# Side-chain swaps in a minibinder against a Tox-REase-5 protein

The surface covered by this binder combines phenylalanines and lysines on the target's helices with nearby loops bearing arginine and asparagine. It belongs to a Tox-REase-5 domain-containing protein from *Providencia rustigianii*.

Target sequence: MPCIVPHQNDITNTRTPNAYAYQARICNTQIRTVDTPTGQLKYIDEWKCTIPVPTRTTNPLVEFDGWKPDECNFIETKDNFDFAFDKDGRVKSFFSKGGKPLKQASEQNWLCEFPLKKKSYSDWHFSQKNMYLFCTEIFQSLPQIRTHHTT

Starting minibinder, 67 residues: MTEQEEIVKEVIEVIIEILKDVPNGPQLVKDATYQLYDILLGGYSEEEFLERVLELIEEVVDIKERQ

Computed backbone of the complex, before any changes:
């Protein structure tokens, strides 16, 4: 699919290294480390769609963690979100509106539903059950987003 | 108490729990609380406020995971 192009993401200074390790495992991609005189640089392979999303202004191209060309499906991964949930599994107030994940899913859904003509899904893999259940609920109105609890 | 102030109180409790067994935890909580109050007083939209709060918590989680 010519609108789906590879993208190399610089994750050297990531705040979430365990999340990128999860991404690499689920997407079957590599985190590459390059030694330089000033330290190590780290990169992970991702994907980008060249069809711009109208709701994005500065960076209109949507990125995906993974891509399955044989199935025409995208992959998104989320790890390390248990801090957003109490011991009863209820979402805490600071995260109750879904935040960045809901925005991201909405953009991917628009892309899959309209310009890609419902031929592709975006499969979201969550390592943690509370985040999986919460996103399954808040993504109900996004028909091209499928959620999976994947340890 | 405003909605944002209630969220700040909740987030302080989250940060305390994350850092309770971390070396230098009390100082790290103090540092994060200062940053959180800067966010509260920054005049941000609700969306930007919540994004900055999440980023701060993610940074705190990263500190704990490196212990």
């Amino acid at each position: 699919m010519p609108c789906i192009v590879p993208h190399q993401n610089d994750i050297t200074n990531t705040r979430t290294p365990n999340a990128y390790a999860y991404q690499a495992r689920i997407c079957n991609t590599q985190i590459r480390t390059v030694d330089t005189p000033t330290g190590q640089l780290k990169y992970i392979d991702e994907w980008k769609c060249t069809i711009p999303v109208p709701t994005r202004t500065t960076n209109p191209l949507v990125e995906f963690d993974g891509w399955k060309p044989d199935e025409c499906n995208f992959i998104e991964t989320k790890d390390n979100f248990d801090f957003a949930f109490d011991k009863d599994g209820r979402v805490k107030s600071f995260f109750s509106k879904g935040g960045k994940p809901l925005k991201q899913a909405s953009e991917q859904n628009w892309l899959c539903e309209f310009p890609l003509k419902k031929k592709s899904y975006s499969d979201w893999h969550f390592s943690q059950k509370n985040m999986y259940l919460f996103c399954t609920e808040i993504f109900q109105s996004l028909p091209q987003i499928r959620t999976h609890h994947t340890t | 108490m405003t909605e944002q102030e209630e969220i700040v109180k909740e987030v302080i409790e989250v940060i305390i729990e994350i850092l309770k067994d971390v070396p230098n935890g009390p100082q790290l909580v103090k540092d994060a609380t200062y940053q959180l109050y800067d966010i509260l007083l920054g005049g941000y939209s609700e969306e930007e406020f919540l994004e900055r709060v999440l980023e701060l918590i993610e940074e705190v989680v990263d500190i704990k995971e490196r212990q």

Initially, the binder's first helix lies against target Lys92, Ser93 and Phe94, while its third crosses target Phe83 and reaches Arg15, Pro17, Asn18 and Asn80. All structures and outcomes here are model predictions, and experiments might show otherwise.

## Design 1: E10F+I18V+E65D

E10F+I18V+E65D ranks far worse than the start. Binder Glu10 originally hydrogen-bonds to the backbone of target Ser93 and Phe94, which a phenylalanine side chain cannot do. The other swaps shorten side chains that reach target Phe83, Asn18 and Asn80. The variant cannot be placed reliably, so any lost contacts are inferred.

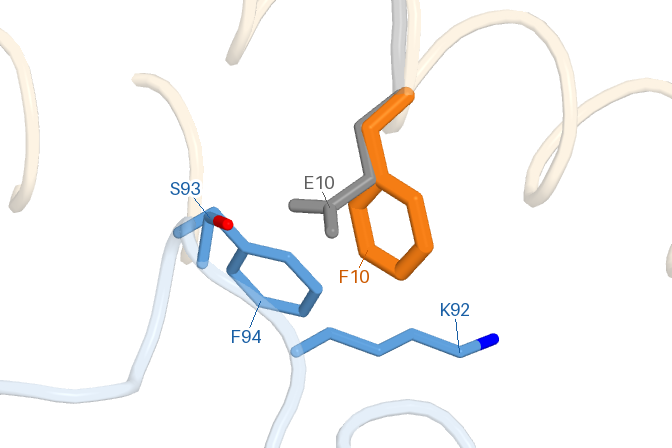
E10F, overlaid on the earlier pose beside target Lys92, Ser93 and Phe94, with the old side chain gray, the new orange and target residues blue. These views use one predicted model apiece and draw its polar contacts as dashes; the discussion ignores those that don't recur across predictions.

## Design 2: E10L+E65H

Predicted affinity falls with E10L+E65H. Leucine cannot supply binder Glu10's hydrogen bonds, and histidine may not reproduce those from binder Glu65 to target Asn18 and Asn80. The new arrangement is uncertain, and the start remains the best design so far.

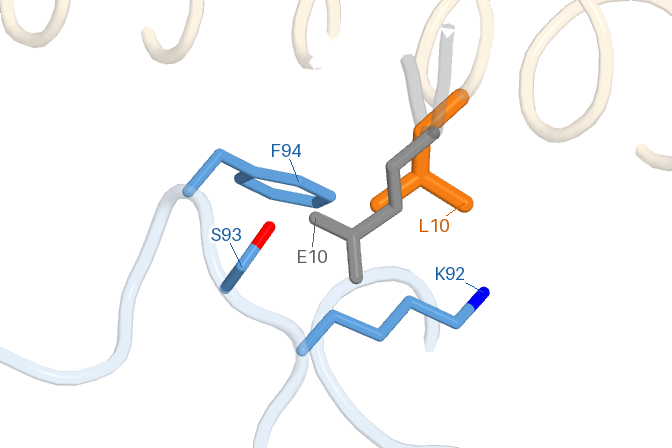
E10L beside target Lys92, Ser93 and Phe94.

## Design 3: L50F+E55N+D62S

L50F+E55N+D62S is predicted to strengthen binding greatly. Binder Leu50 only grazes target Phe94, whereas the new ring rests against target Lys97 and Gly98, plausibly filling space beside the glycine. Binder Glu3 also gains a salt bridge to that lysine.

Binder position 55 stays peripheral, and Ser62 keeps target Arg15 but loses Pro17. The gains apparently outweigh this and other losses, although no swap is isolated. All three carry forward.

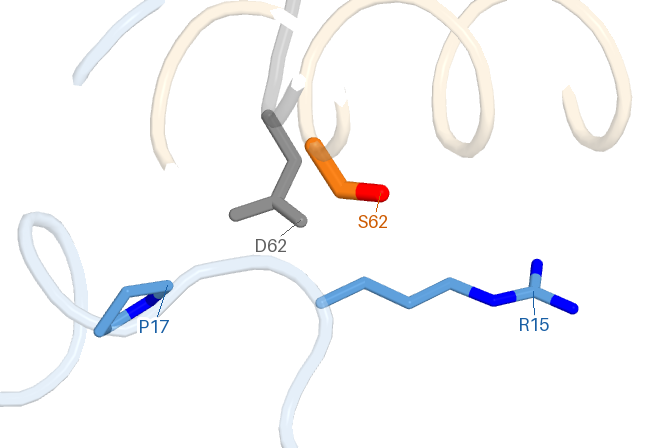
D62S beside target Arg15 and Pro17.

## Design 4: I7V+E59K+E65Y

I7V+E59K+E65Y is predicted to be strongly deleterious. Binder Glu59 forms a salt bridge with target Arg15, so lysine could turn attraction into repulsion. Valine trims a side chain touching target Ser93 and Phe94, and tyrosine may disturb the hydrogen bond to target Asn80. No dependable pose confirms these ideas.

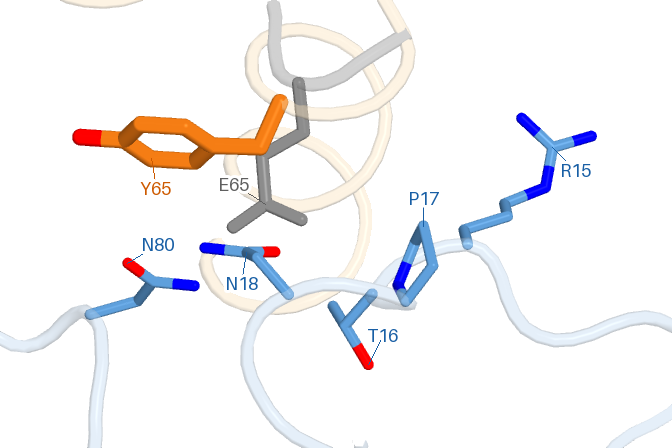
E65Y near target Arg15, Pro17, Asn18 and Asn80.

## Design 5: E17D+I57A+S62Y

Predicted affinity rises with E17D+I57A+S62Y, making this the best design so far. Binder Tyr62 lies against target Arg15 and Pro17, both good partners for an aromatic ring. The smaller Ala57 keeps target Phe83 but releases Phe94, which binder Phe50 and Val53 now touch, suggesting that the helix settles differently. Binder position 17 makes no lasting contact before or after.

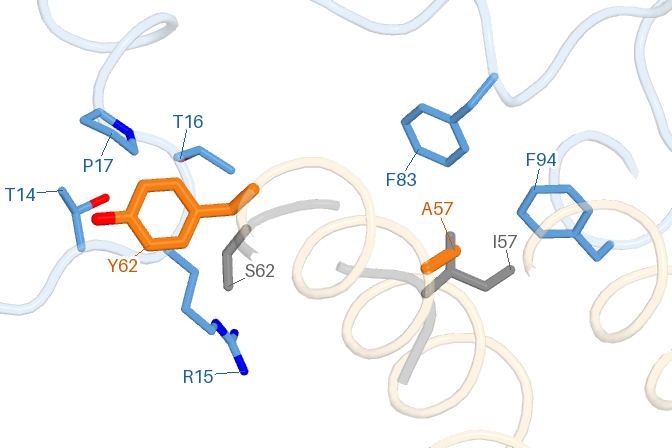
I57A+S62Y with target Arg15, Pro17, Phe83 and Phe94.

## Design 6: I7Y+E10M

I7Y+E10M is predicted to weaken binding sharply, leaving the binder's placement unresolved. Tyrosine may be too bulky where binder Ile7 meets target Ser93 and Phe94, and methionine lacks the carboxylate that engages their backbone.

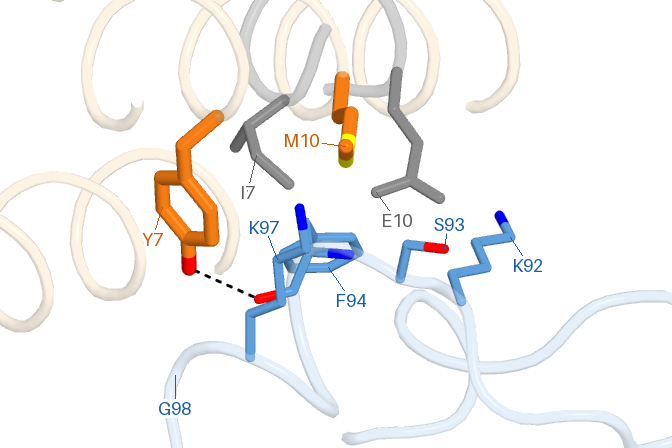
I7Y+E10M near target Lys92, Ser93, Phe94 and Lys97.

## Design 7: S45P+E51D

S45P+E51D is predicted to be beneficial, and both swaps are kept. Binder position 45 sits in a loop with no steady hold on the target, while Asp51 gains only a glancing contact with target Lys100. Proline might stiffen the loop, but the contacts do not explain the improvement.

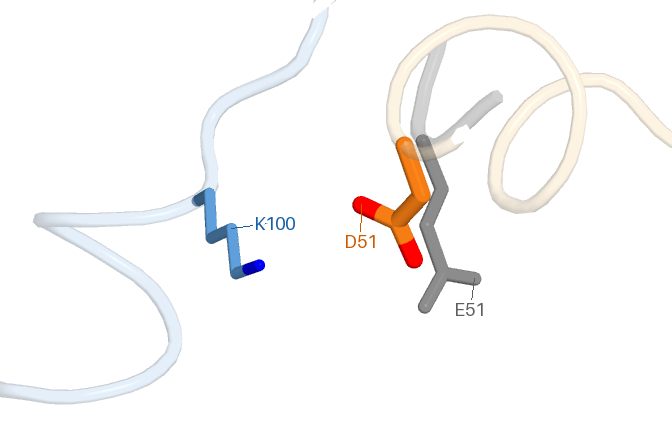
E51D beside target Lys100.

## Design 8: L54D+E59V

With L54D+E59V, predicted affinity falls steeply. Binder Leu54 sits against target Phe83 and Phe95, where burying a charged aspartate would probably be costly. Valine also cannot maintain binder Glu59's salt bridge to target Arg15. The variant has no reliable pose in which to check this.

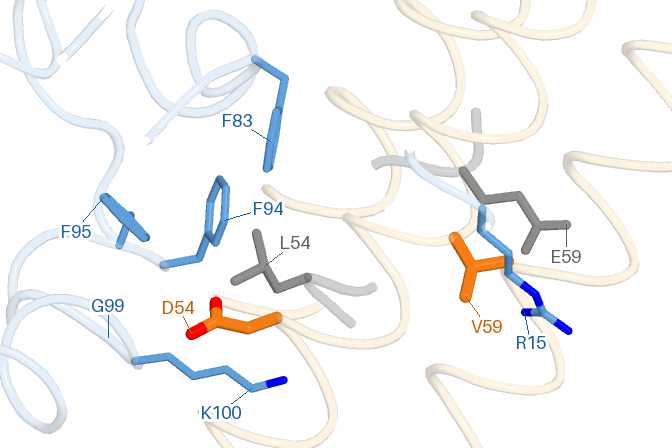
L54D+E59V with target Arg15, Phe83 and Phe95.

## Design 9: V53A+A57L

V53A+A57L ranks far below the best design so far. Binder Ala53 loses contact with target Phe94, while Leu57 picks it up. Elsewhere, binder Glu58 leaves target Phe83, and binder Asp51 gains a salt bridge to target Lys100. Moving bulk along the helix may spoil its seating even though both target rings remain in contact.

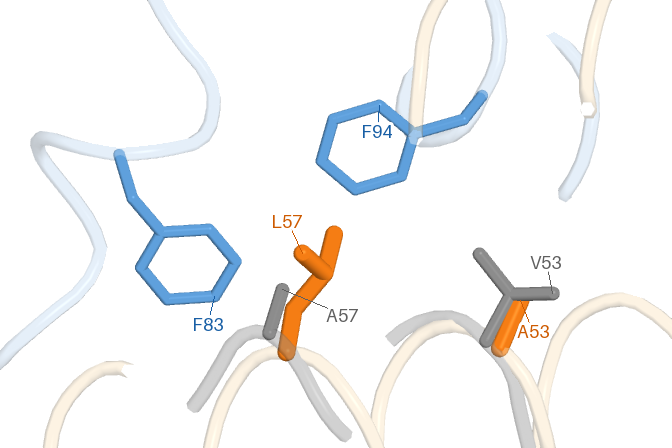
V53A+A57L beside target Phe83 and Phe94.

## Design 10: F50K+E59M

F50K+E59M is predicted to be very harmful, and no trustworthy complex emerges. Lysine replaces the ring covering target Phe94, Lys97 and Gly98, bringing positive charge to an already lysine-rich area. Methionine removes the charge that pairs with target Arg15. Either could explain the drop.

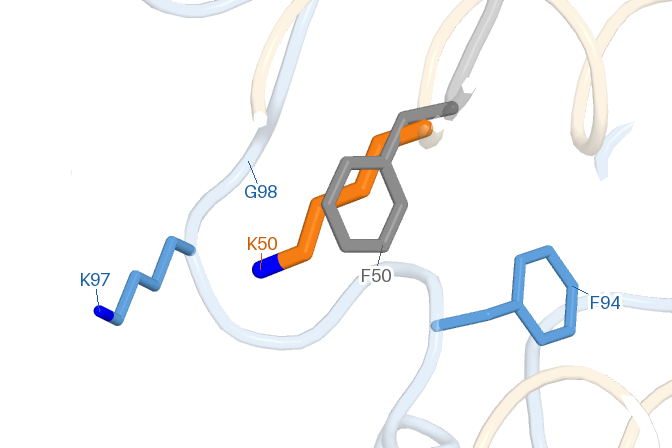
F50K beside target Phe94, Lys97 and Gly98.

## Design 11: I7H+E10Q+Y62M

A large fall in predicted affinity follows I7H+E10Q+Y62M. Histidine puts polarity beside target Phe94, glutamine may accept backbone hydrogen bonds less strongly than glutamate, and methionine removes the ring over target Arg15 and Pro17. With the pose uncertain, these remain chemical inferences.

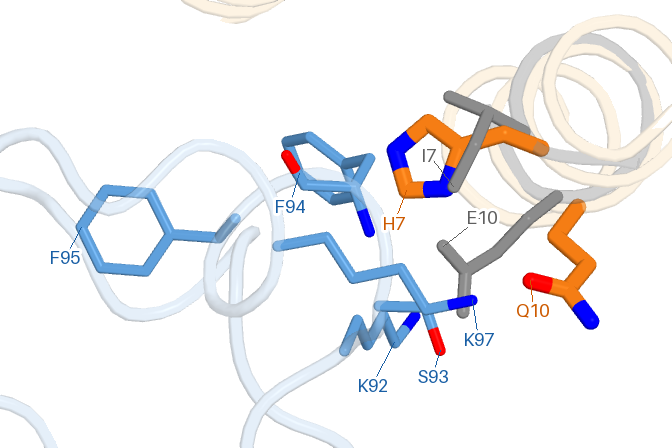
I7H+E10Q, overlaid on the earlier pose near target Lys92, Ser93 and Phe94.

## Design 12: E47L+D51I+L54R

E47L+D51I+L54R ranks much worse and lacks a well-defined placement. The binder gives up Glu47, which pairs with target Lys103, and Asp51, near target Lys100. Arginine then adds positive charge where leucine meets target Phe83 and Phe95, probably suiting neither the rings nor the lysines.

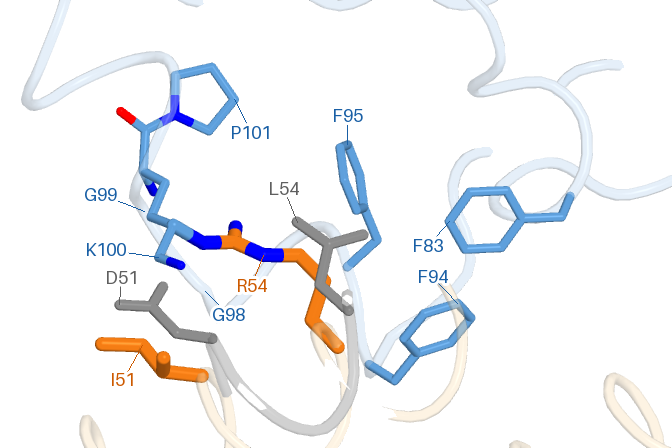
D51I+L54R near target Phe83, Phe95 and Lys100.

## Design 13: I7M+E59Q+E65L

I7M+E59Q+E65L is predicted to weaken binding greatly. Binder Gln59 still touches target Arg15, but without a salt bridge, and binder Leu65 touches target Asn80 without the former hydrogen bonds. Binder Met7 trades target Ser93 for Lys97, while binder Phe50 and Tyr62 lose target Phe94 and Pro17, respectively. Simple contact appears a poor substitute for polar pairing.

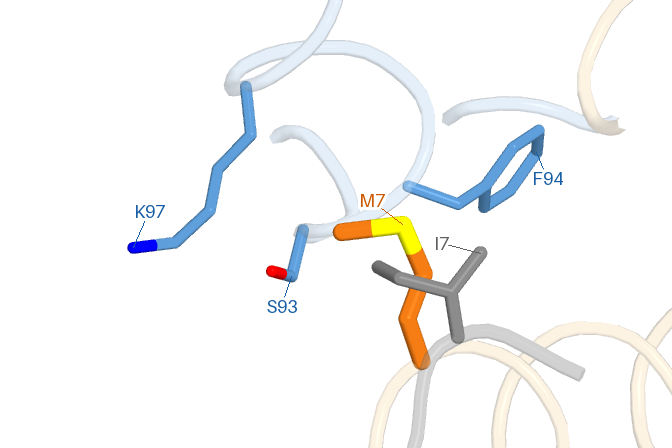
I7M beside target Ser93, Phe94 and Lys97.

## Design 14: E10W+E65Q

For E10W+E65Q, the predicted effect is strongly deleterious. Tryptophan cannot mimic glutamate's grip on the backbone of target Ser93 and Phe94. Glutamine could in principle still bond to target Asn18 and Asn80, but the model is too uncertain to tell.

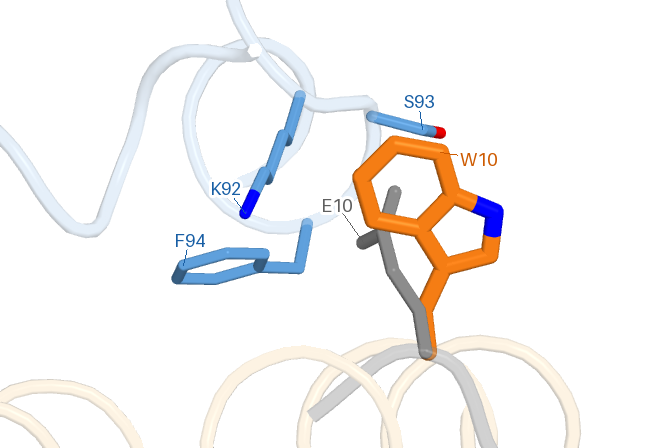
E10W beside target Lys92, Ser93 and Phe94.

## Design 15: E10L+F50Y+E58F

E10L+F50Y+E58F ranks far worse. Binder Tyr50 retains its predecessor's partners, and Phe58 adds target Thr16 and Phe81. However, binder Leu10 touches target Phe94 without the backbone hydrogen bonds, and binder Val53 loses that ring. The extra hydrophobic contact seemingly cannot compensate.

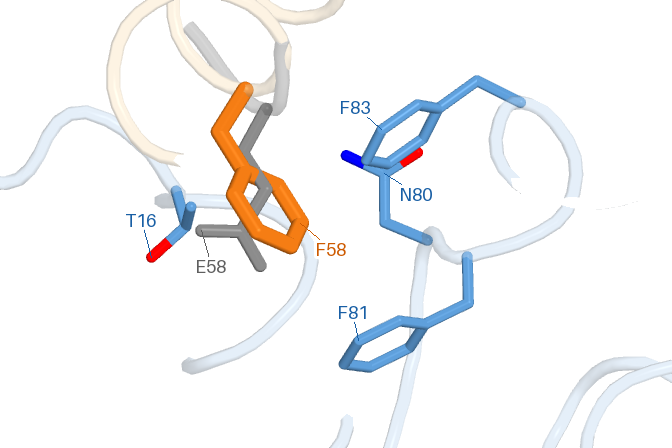
E58F among target Thr16, Asn80, Phe81 and Phe83.

## Design 16: I7L+E10D+V14I

Predicted affinity drops sharply with I7L+E10D+V14I. Each swap preserves chemical character but changes shape or reach against target Lys92, Ser93 or Phe94. Aspartate may be too short for the backbone hydrogen bonds, though no credible pose is available to show it.

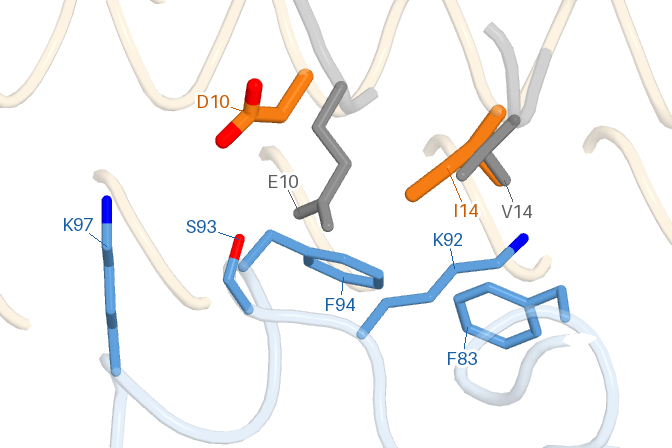
E10D+V14I near target Lys92, Ser93 and Phe94.

## Design 17: D51L+L54Y+Y62D

D51L+L54Y+Y62D is predicted to be very harmful. Binder Leu51 and Tyr54 both meet target Lys100, and the tyrosine also reaches target Phe81. Meanwhile, binder Asp62 loses target Pro17, binder Phe50 loses target Gly98, and binder Glu3 loses its salt bridge to target Lys97. Added central bulk may displace contacts farther away.

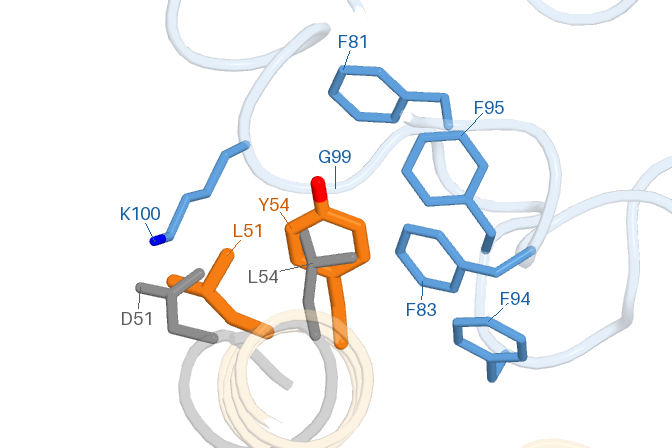
D51L+L54Y near target Phe81, Phe83, Phe95 and Lys100.

## The final design and what the target wants

Design 7 is the overall best, ranking far above the start with a confidently predicted interface. It carries E17D+S45P+L50F+E51D+E55N+I57A+D62Y.

Final sequence: MTEQEEIVKEVIEVIIDILKDVPNGPQLVKDATYQLYDILLGGYPEEEFFDRVLNLAEEVVYIKERQ

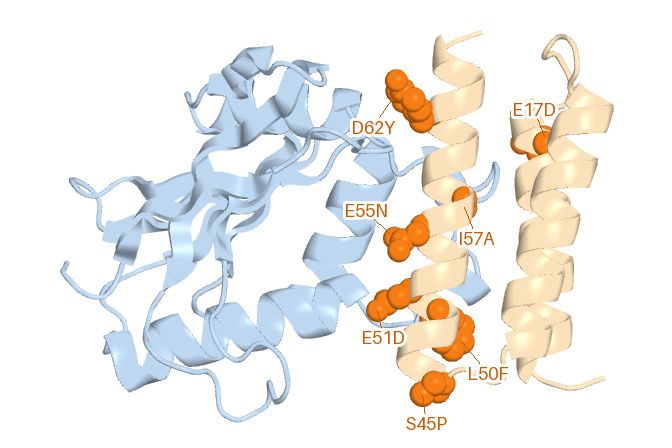
The final complex, with the target pale blue, the binder pale orange and side chains that differ from the start as orange spheres.

The predictions favor a closely fitted hydrophobic center: binder Ile7, Val11, Val14 and Val53 around target Phe94, and binder Ile18, Leu54, Ala57 and Val61 around target Phe83. They also favor aromatic rings on either side, with binder Phe50 against target Lys97 and Gly98, and binder Tyr62 against target Arg15 and Pro17.

Glutamates supply the polar anchors. Binder Glu10 engages the backbone of target Ser93 and Phe94, and binder Glu65 bonds to target Asn18 and Asn80. Binder Glu3, Glu47 and Glu59 pair with target Lys97, Lys103 and Arg15, respectively.

Because the swaps come in groups, each individual preference is an inference. Taken together, the predictions argue against replacing binder Ile7, Glu10, Glu59 or Glu65, putting charge at binder positions 50 or 54, and adding bulk at the expense of hydrogen bonds and salt bridges.